Client: What is the starting design, and how does it sit? I have an antibody Fv against a VOC family protein from Pseudoalteromonas.

Target: MSNPFHLSLVVPELRLSEEFYVNFLGCKKGRDTGKWIDIIFFGHQLTLHQETETMKAQSIDHFGVILEKAEWLSIIQKVEVDTLPFVLPPNEKTNDDNSESGKFIINDPAGNLIEFKFYKKSPLIIVS

Starting Fv: VH: QVQLQESGAEVMKPGASVKISCKATGYTPTGPRIEWMKQRPGGGLEYIGEIDFEEGKTYYNEKFKGKATFTADTSSNTAYMQLSSLTSEDSAVYYCARGLFALEYWGQGTTLTVSS VL: DIELTQSPATLSVTPGDSVSLSCRASQSVRQFLHWYQQKSHEPPRLLIKYGTTLLSGIPSRFSGSGSGTDFTLSINSVETEDFGMYFCGQQFRSPKTFGGGTKLEIK

Co-folded model of the target and the binder:
């Protein structure tokens, strides 16, 4: 049994962020209160809150998800078809053990950095 | 490959109501949303609001609340905008448009003339 | 509401001239500013999205620059088909808004 990750973000315009995660990335929406919404972000809970005078965004470095390579490539195709700029263009490398990995980074509408990665051979699980 | 077809030009008297349609055809991965804009002669574009075909959710620019009402018929992929209590200020070309973050697909426009 | 101020209101040029059109936002719209061309009796046509990204099929003489509050549309060597109205529009915050436009006309 795994426990899903939870991340909460405050965003300038909730509707614009919803369009990015739901309509562009294809994530499903969970609860929706009008003031905040849950995004089912690749099996995890991403909660987006509308910015207010008393609720402001906090800066984070980046977040992301590790995907199977096929899904990683499909996100790249969506980004390229829409011509959304990459922050870090897709790059792949072959490690010493002939395993492959890859990553790219894009912005969401609020300016958050989202890193999408794949590993052909997953790193060891740190916790079981 | 997305096409937006609006209903034809309308000539109306003050105080009447009019309903403009926008039929969407073609596949779009950008979602089921239709946006409405007003353009007066020689003027700029004003965003009226939008409707989501699947959820029926609407958003209205505060300036147009009470003037515009959106509905949709998902079986025919047609969005509707009703303008009520028409005045000469409502004489304009009305566009429907579609796009994720930018308005990539536009209807041909519906000219509304309100005169006595 | 985010106000978009376009300048100049009218730009009179001879084909072959290079021009720049300005759009300034009253507050940051990040990259969510887009440029549209509108010819007489036609709907607007999207030219540039995200401030800088040229749509497929738009001539390479068009380019966009800027982010945040200050945006520029540039046309290198204007052609006769380029005359018309140019609008910027933002979709960063509700309500979505447009600039007043710049009319590009023949001198």
């Amino acid at each position: 049994m795994s426990n899903p990750f939870h991340l909460s973000l405050v965003v300038p315009e909730l509707r614009l962020s919803e369009e990015f995660y739901v309509n562009f990335l294809g994530c499903k929406k969970g609860r929706d209160t009008g003031k905040w919404i849950d995004i089912i972000f690749f099996g995890h809970q991403l909660t987006l809150h509308q910015e207010t005078e008393t609720m402001k965004a906090q800066s984070i470095d980046h977040f992301g998800v590790i995907l199977e390579k096929a899904e990683w490539l499909s996100i790249i195709q969506k980004v390229e078809v829409d011509t959304l700029p990459f922050v870090l263009p897709p790059n792949e490398k072959t490690n010493d053990d002939n395993s492959e990995s890859g990553k790219f980074i894009i912005n969401d509408p609020a300016g958050n950095l989202i890193e999408f990665k794949f590993y052909k051979k997953s790193p060891l699980i740190i916790v079981s | 490959q997305v096409q937006l077809q609006e209903s034809g030009a309308e000539v109306m008297k003050p105080g009447a109501s009019v309903k403009i349609s926008c039929k969407a055809t073609g596949y779009t991965p950008t979602g089921p949303r239709i946006e409405w804009m007003k353009q007066r002669p020689g003027g700029g574009l004003e965003y009226i609001g939008e409707i989501d075909f699947e959820e029926g959710k609407t958003y209205y620019n505060e300036k147009f609340k009470g003037k515009a009402t959106f509905t949709a018929d998902t079986s025919s992929n047609t969005a509707y905008m009703q303008l009520s209590s028409l005045t000469s200020e409502d004489s304009a070309v009305y566009y429907c448009a579609r796009g994720l973050f930018a308005l990539e697909y536009w209807g041909q426009g519906t000219t509304l003339t309100v005169s006595s | 509401d985010i106000e978009l101020t376009q300048s100049p209101a009218t730009l009179s040029v001879t084909p072959g001239d290079s021009v720049s059109l300005s759009c300034r936002a009253s507050q940051s719209v990040r990259q969510f500013l887009h440029w549209y061309q509108q010819k007489s009796h036609e709907p607007p046509r999207l030219l540039i999205k995200y401030g800088t990204t040229l749509l497929s099929g738009i001539p390479s003489r068009f380019s966009g620059s800027g982010s945040g509050t200050d945006f520029t549309l540039s046309i290198n060597s204007v052609e006769t088909e380029d005359f018309g109205m140019y609008f910027c529009g933002q979709q960063f915050r509700s309500p979505k808004t447009f600039g007043g436009g710049t009319k590009l006309e023949i001198k």

Consultant: All structures and binding effects here are predictions, not measurements. Numbering runs sequentially along each chain.

Heavy-chain Leu100 and Phe101 in CDR-H3 rest on the target's helical Leu16, Glu19, Phe20 and Phe24. Heavy-chain Arg33, Glu50, Glu55 and Lys57 form salt bridges with target Glu19, Arg15, Lys29 and Asp32, respectively. Light-chain Lys49 and Tyr50 hold target Asp82, CDR-L1 lies against the Pro109 region, and CDR-L3 meets Pro12, Glu13 and Glu51.

Client: What does heavy-chain Lys57Arg with light-chain Thr53Lys do?

Consultant: Predicted affinity rises, and this becomes the reference. In CDR-H2, Arg57 keeps the bridge to target Asp32 and adds packing against Arg15, despite their like charges, although heavy-chain Glu50 loses its bridge to Arg15. In CDR-L2, Lys53 lies against target Thr83 and Pro85, which threonine only grazed. Longer reach may help at either position.

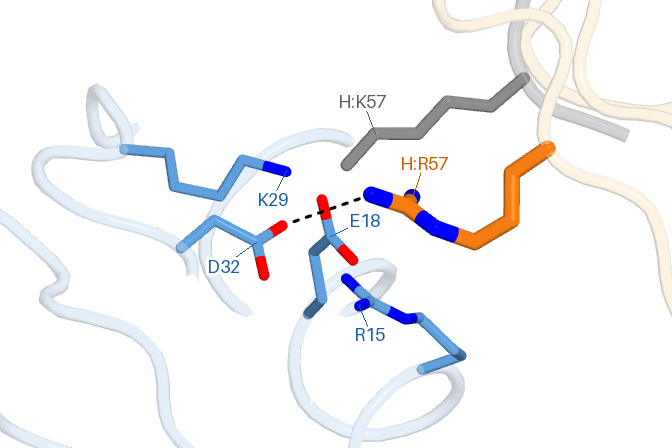
Heavy-chain Lys57Arg near target Arg15, Glu18, Lys29 and Asp32, with the old side chain gray, the new one orange and the target blue. Each close-up shows one of several predicted models, with close polar atoms joined by dashes; a bond that most other predictions lack is treated as absent in the text.

Client: And heavy-chain Phe101Ile with light-chain Phe32Tyr/Tyr50Ser?

Consultant: It underperforms badly in silico, with no reliable placement on the target. Serine is probably too short to replace Tyr50's hydrogen bond to target Asp82 and its packing on Thr83 and Leu84. Isoleucine, branched near the backbone, may fit Phe101's helical patch poorly, while Tyr32 adds a hydroxyl to the ring facing target Pro109. Their effects cannot be separated here.

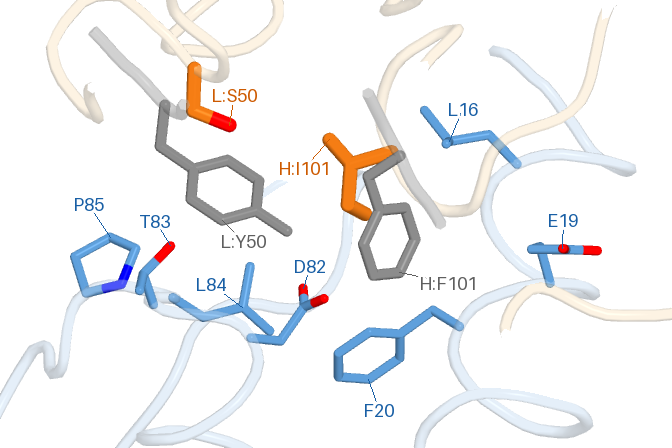
Heavy-chain Phe101Ile and light-chain Tyr50Ser near target Leu16, Phe20, Asp82 and Leu84.

Client: How about heavy-chain Arg57Ala/Gly99Ala with light-chain Arg93Gly?

Consultant: Predicted affinity falls steeply, and the binding position becomes uncertain. The design discards the arginines that paired with target Asp32 and Glu51, along with their packing, which plausibly explains it. Ala99 also adds a methyl group where glycine skimmed target Glu19.

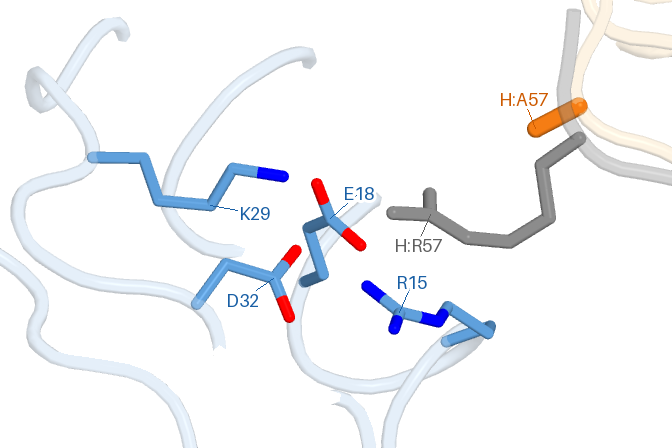
Heavy-chain Arg57Ala, overlaid on the earlier pose, near target Arg15, Lys29 and Asp32.

Client: What about light-chain Arg30Lys/Tyr50Phe/Arg93Ile?

Consultant: By the model, it is far less likely to bind, and no convincing complex emerges. Phe50 lacks the hydroxyl that bonded to target Asp82, and Ile93 cannot pair with Glu51. Arg30 only brushed the target loop around Pro109, so I suspect those lost polar contacts more.

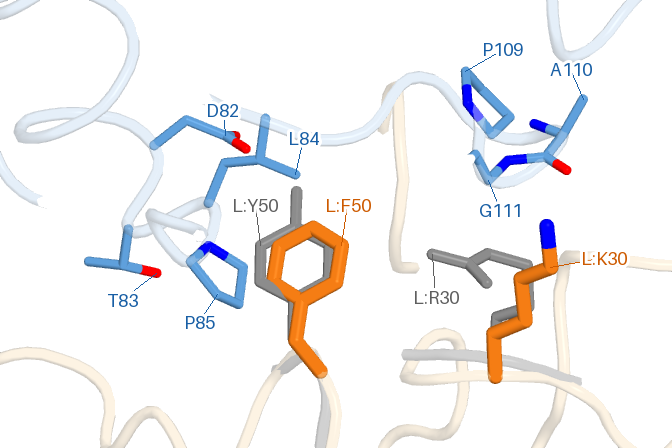
Light-chain Tyr50Phe/Arg30Lys, overlaid on the earlier pose, near target Asp82, Leu84 and Pro109.

Client: How does heavy-chain Phe101Leu with light-chain Gln31Ile/Gln91Asn fare?

Consultant: It outperforms the reference in silico and replaces it. Leu101 gives up target Leu16 but keeps Phe20, Phe24 and the backbone hydrogen bond to Glu19. In CDR-L1, Ile31 packs against target Pro85, where glutamine only grazed neighbouring Leu84. Asn91, like its predecessor, hardly reaches target Leu16. The new nonpolar contact may contribute, and the gain comes despite heavy-chain Arg33 losing its Glu19 bridge.

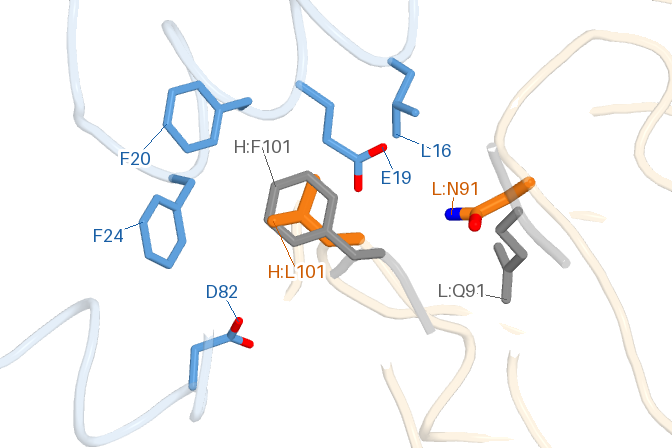
Heavy-chain Phe101Leu and light-chain Gln91Asn near target Leu16, Glu19, Phe20 and Phe24.

Client: What happens with heavy-chain Gly31Met and light-chain Arg30Leu/Phe32Trp?

Consultant: The design is more likely to bind, by the model, and is carried forward. Trp32 retains packing on target Leu16 and Pro109, and its indole NH can donate the new hydrogen bond to Pro109's backbone. Leu30 keeps contact with target Ala110 but drops the hydrogen bonds that Arg30 had by now formed with Asn107, Asp108 and Pro109. Met31 makes no lasting contact, while heavy-chain Arg33 regains its Glu19 bridge. No single substitution can be credited.

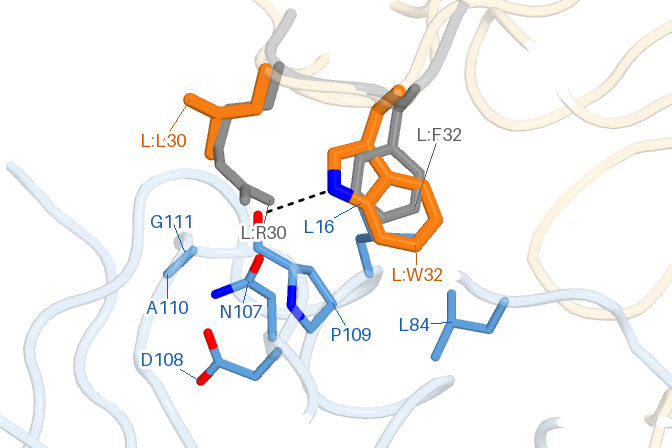
Light-chain Arg30Leu/Phe32Trp near target Leu16, Asn107, Pro109 and Ala110.

Client: And heavy-chain Leu101Glu with light-chain Leu30Asp?

Consultant: Predicted affinity falls sharply, leaving no dependable pose. Both leucines covered nonpolar surface: target Phe20 and Phe24 for Leu101, Ala110 for Leu30. Carboxylates are costly to bury, and Glu101 would also sit beside target Glu19, probably repelling it.

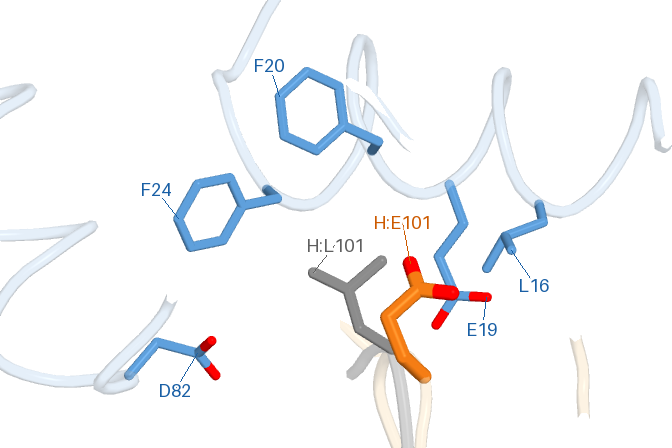
Heavy-chain Leu101Glu, overlaid on the earlier pose, near target Glu19, Phe20 and Phe24.

Client: What of heavy-chain Pro32Ala/Arg33Asp?

Consultant: It underperforms heavily in silico. In CDR-H1, Pro32 rested on target Asn23, while Arg33 hydrogen-bonded to Asn23 and bridged to Glu19. Neither replacement holds a contact, and heavy-chain Arg57 loses the bridge it now makes to Glu18. A short acid seems poorly suited to this acidic helix face.

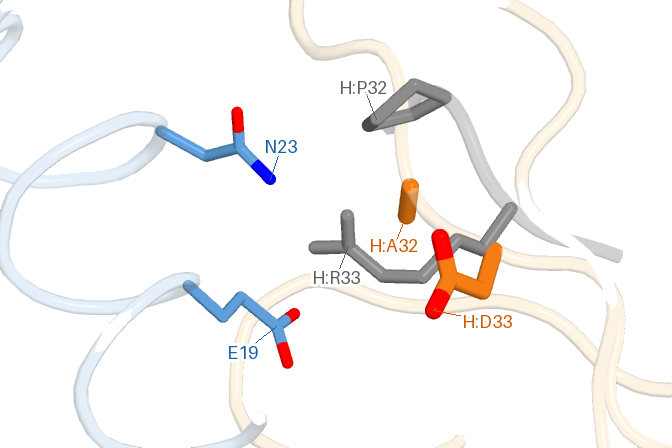
Heavy-chain Pro32Ala/Arg33Asp near target Glu19 and Asn23.

Client: How does light-chain Ile31Leu/Tyr50Ser/Phe92Gly compare?

Consultant: It is less likely to bind, by the model. Leu31 still meets target Pro85, but Ser50 loses the whole Asp82-to-Leu84 stretch, and light-chain Lys49 loosens its hold on Asp82. Gly92 has no ring to cover target Pro12. Removing those aromatics is the likely cost.

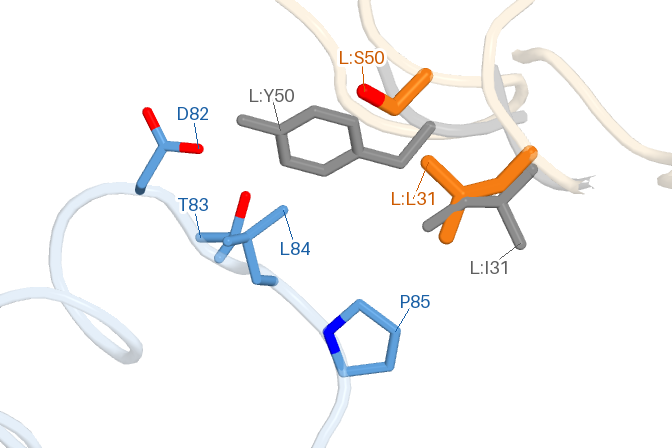
Light-chain Ile31Leu/Tyr50Ser near target Asp82, Thr83, Leu84 and Pro85.

Client: And heavy-chain Arg57Lys with light-chain Ser94Asn?

Consultant: Predicted affinity is essentially unchanged, so the reference stays. Lys57 stops packing on target Arg15 and bridges to Asp32 instead of Glu18. Asn94 preserves the hydrogen bonds to target Glu13 and adds some packing. Either basic residue appears workable at 57, which cautions against crediting arginine alone for the earlier gain.

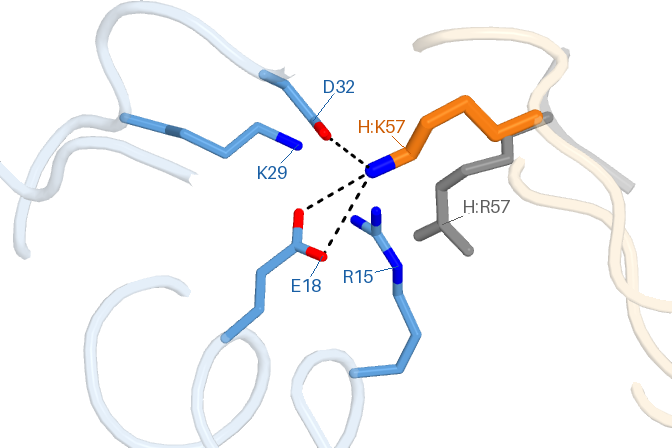
Heavy-chain Arg57Lys near target Arg15, Glu18, Lys29 and Asp32.

Client: What about heavy-chain Pro32Leu/Leu101Phe with light-chain Arg93Ser?

Consultant: Predicted affinity falls. Phe101 touches more of the target than leucine, adding Leu16, Asp82 and Leu84. However, Leu32 loses target Asn23, and Ser93 gives up the Glu51 bridge and most contact with Pro12. These losses may outweigh any benefit from the larger ring.

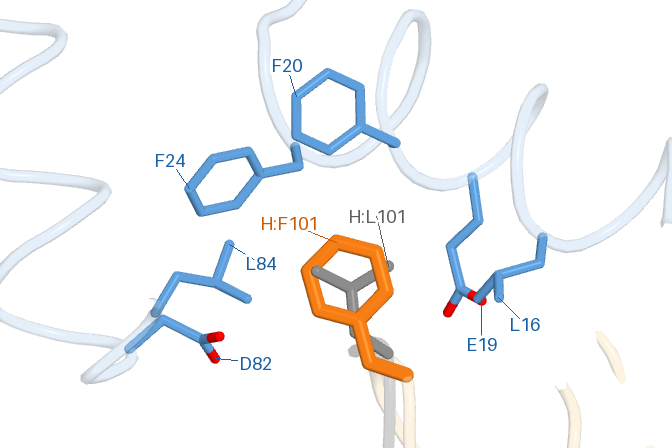
Heavy-chain Leu101Phe near target Leu16, Phe20, Phe24, Asp82 and Leu84.

Client: What does heavy-chain Asp52Asn with light-chain Trp32Tyr do?

Consultant: It performs about level with the reference in silico and is not adopted. Neither residue at heavy-chain 52 keeps a target contact. Tyr32 still packs on target Leu16 and Pro109 without the backbone hydrogen bond, suggesting that aromatic packing matters more than that bond. It also makes Tyr32 a weaker suspect in the earlier design containing it.

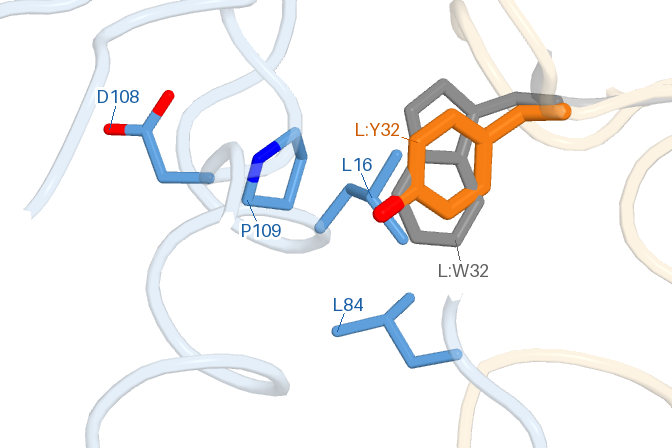
Light-chain Trp32Tyr near target Leu16 and Pro109.

Client: And heavy-chain Leu100Asp with light-chain Phe92Asn/Ser94Asn?

Consultant: The model makes this much less likely to bind. Asp100 abandons leucine's packing on target Asn23 and Phe24 and puts a negative charge near Asp82. Asn92 no longer covers target Pro12. Asn94 still bonds to Glu13 and was tolerated before, so the lost hydrophobic side chains are the likelier cause.

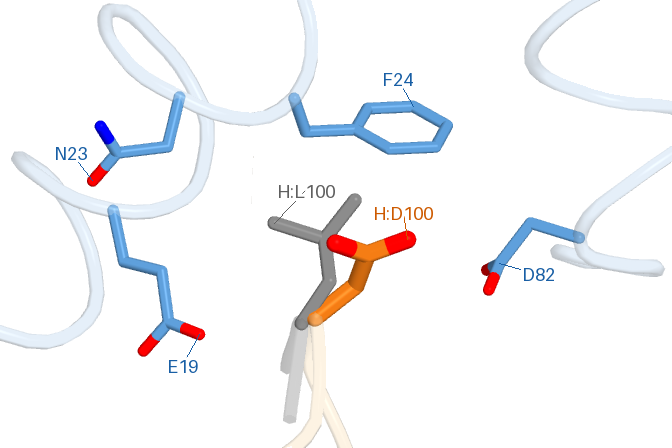
Heavy-chain Leu100Asp near target Asn23, Phe24 and Asp82.

Client: How about heavy-chain Pro32Gln/Arg33Ser with light-chain Leu30Tyr?

Consultant: Predicted affinity falls a long way. Gln32 only skims target Asn23, Ser33 loses both Glu19 and Asn23, and Tyr30 leaves Ala110. Heavy-chain Glu50 regains its bridge to target Arg15, evidently without compensating. Serine introduces no negative charge, so simply losing the CDR-H1 contacts may be costly.

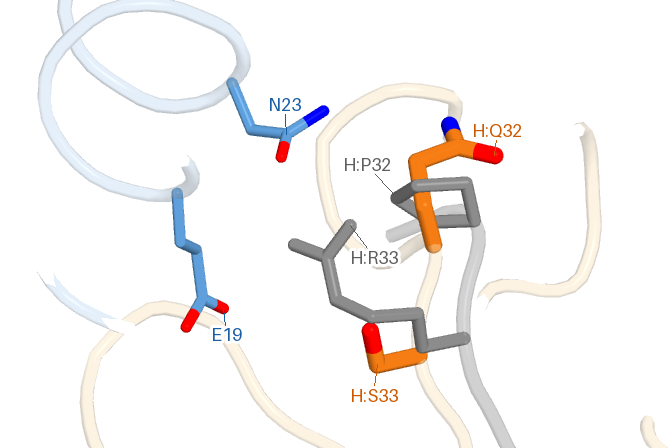
Heavy-chain Pro32Gln/Arg33Ser near target Glu19 and Asn23.

Client: And heavy-chain Glu55Arg with light-chain Leu30Val/Ile31Val?

Consultant: In silico, it underperforms by a wide margin. Glu55 paired with target Lys29, whereas Arg55 presses a like charge against it. The valines, apparently too short, lose target Ala110 and Pro85, and light-chain Ser94 loses its bonds to Glu13. Both the charge reversal and the reduced packing could contribute.

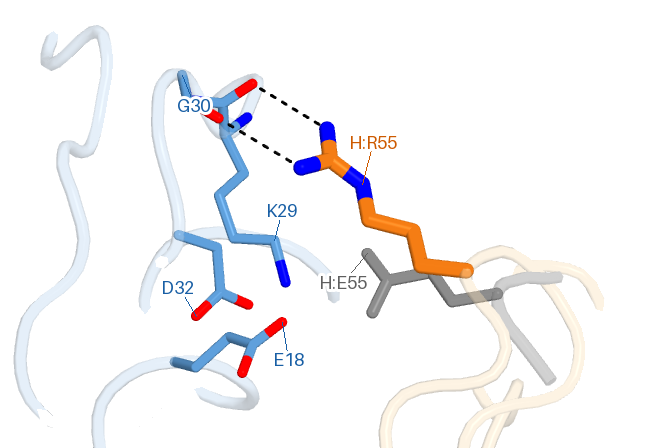
Heavy-chain Glu55Arg near target Glu18, Lys29 and Asp32.

Client: Which design is best overall?

Consultant: The one carrying heavy-chain Gly31Met/Lys57Arg/Phe101Leu and light-chain Arg30Leu/Gln31Ile/Phe32Trp/Thr53Lys/Gln91Asn. Its predicted affinity is far above the starting design's, and its interface is modelled with confidence.

Final Fv: VH: QVQLQESGAEVMKPGASVKISCKATGYTPTMPRIEWMKQRPGGGLEYIGEIDFEEGRTYYNEKFKGKATFTADTSSNTAYMQLSSLTSEDSAVYYCARGLLALEYWGQGTTLTVSS VL: DIELTQSPATLSVTPGDSVSLSCRASQSVLIWLHWYQQKSHEPPRLLIKYGTKLLSGIPSRFSGSGSGTDFTLSINSVETEDFGMYFCGQNFRSPKTFGGGTKLEIK

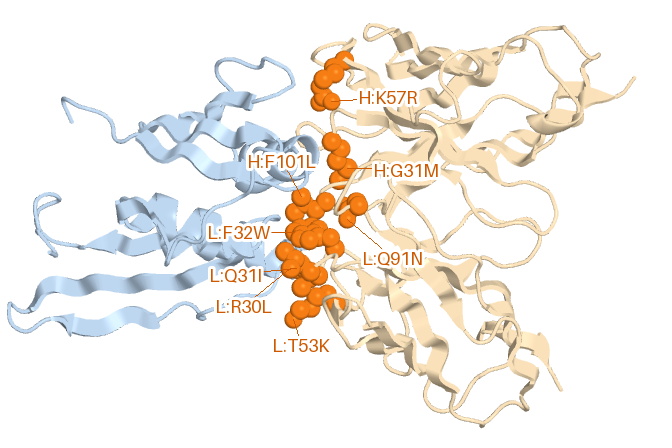
The final complex, with the target pale blue, the binder pale orange and side chains that differ from the start as orange spheres.

Client: So what does this target want from a binder?

Consultant: The predictions favor hydrophobic packing bordered by matched charges, though the substitutions came in groups, so individual preferences remain inferences.

On the heavy chain, they favor leucines at 100 and 101 over the target's Phe24 patch, Pro32 and Arg33 against Asn23 and Glu19, an acid at 55 for Lys29, and arginine or lysine at 57 for Glu18 or Asp32.

On the light chain, they favor Lys49 and Tyr50 at target Asp82, Lys53 and Ile31 against Pro85, Leu30 on Ala110, and tryptophan or tyrosine at 32 on Leu16 and Pro109. CDR-L3 does best with Phe92 on target Pro12, Arg93 paired with Glu51, and serine or asparagine at 94 bonding to Glu13.

They disfavor acids on the nonpolar patches, reversed charges at the salt bridges, and side chains too short to reach their partners.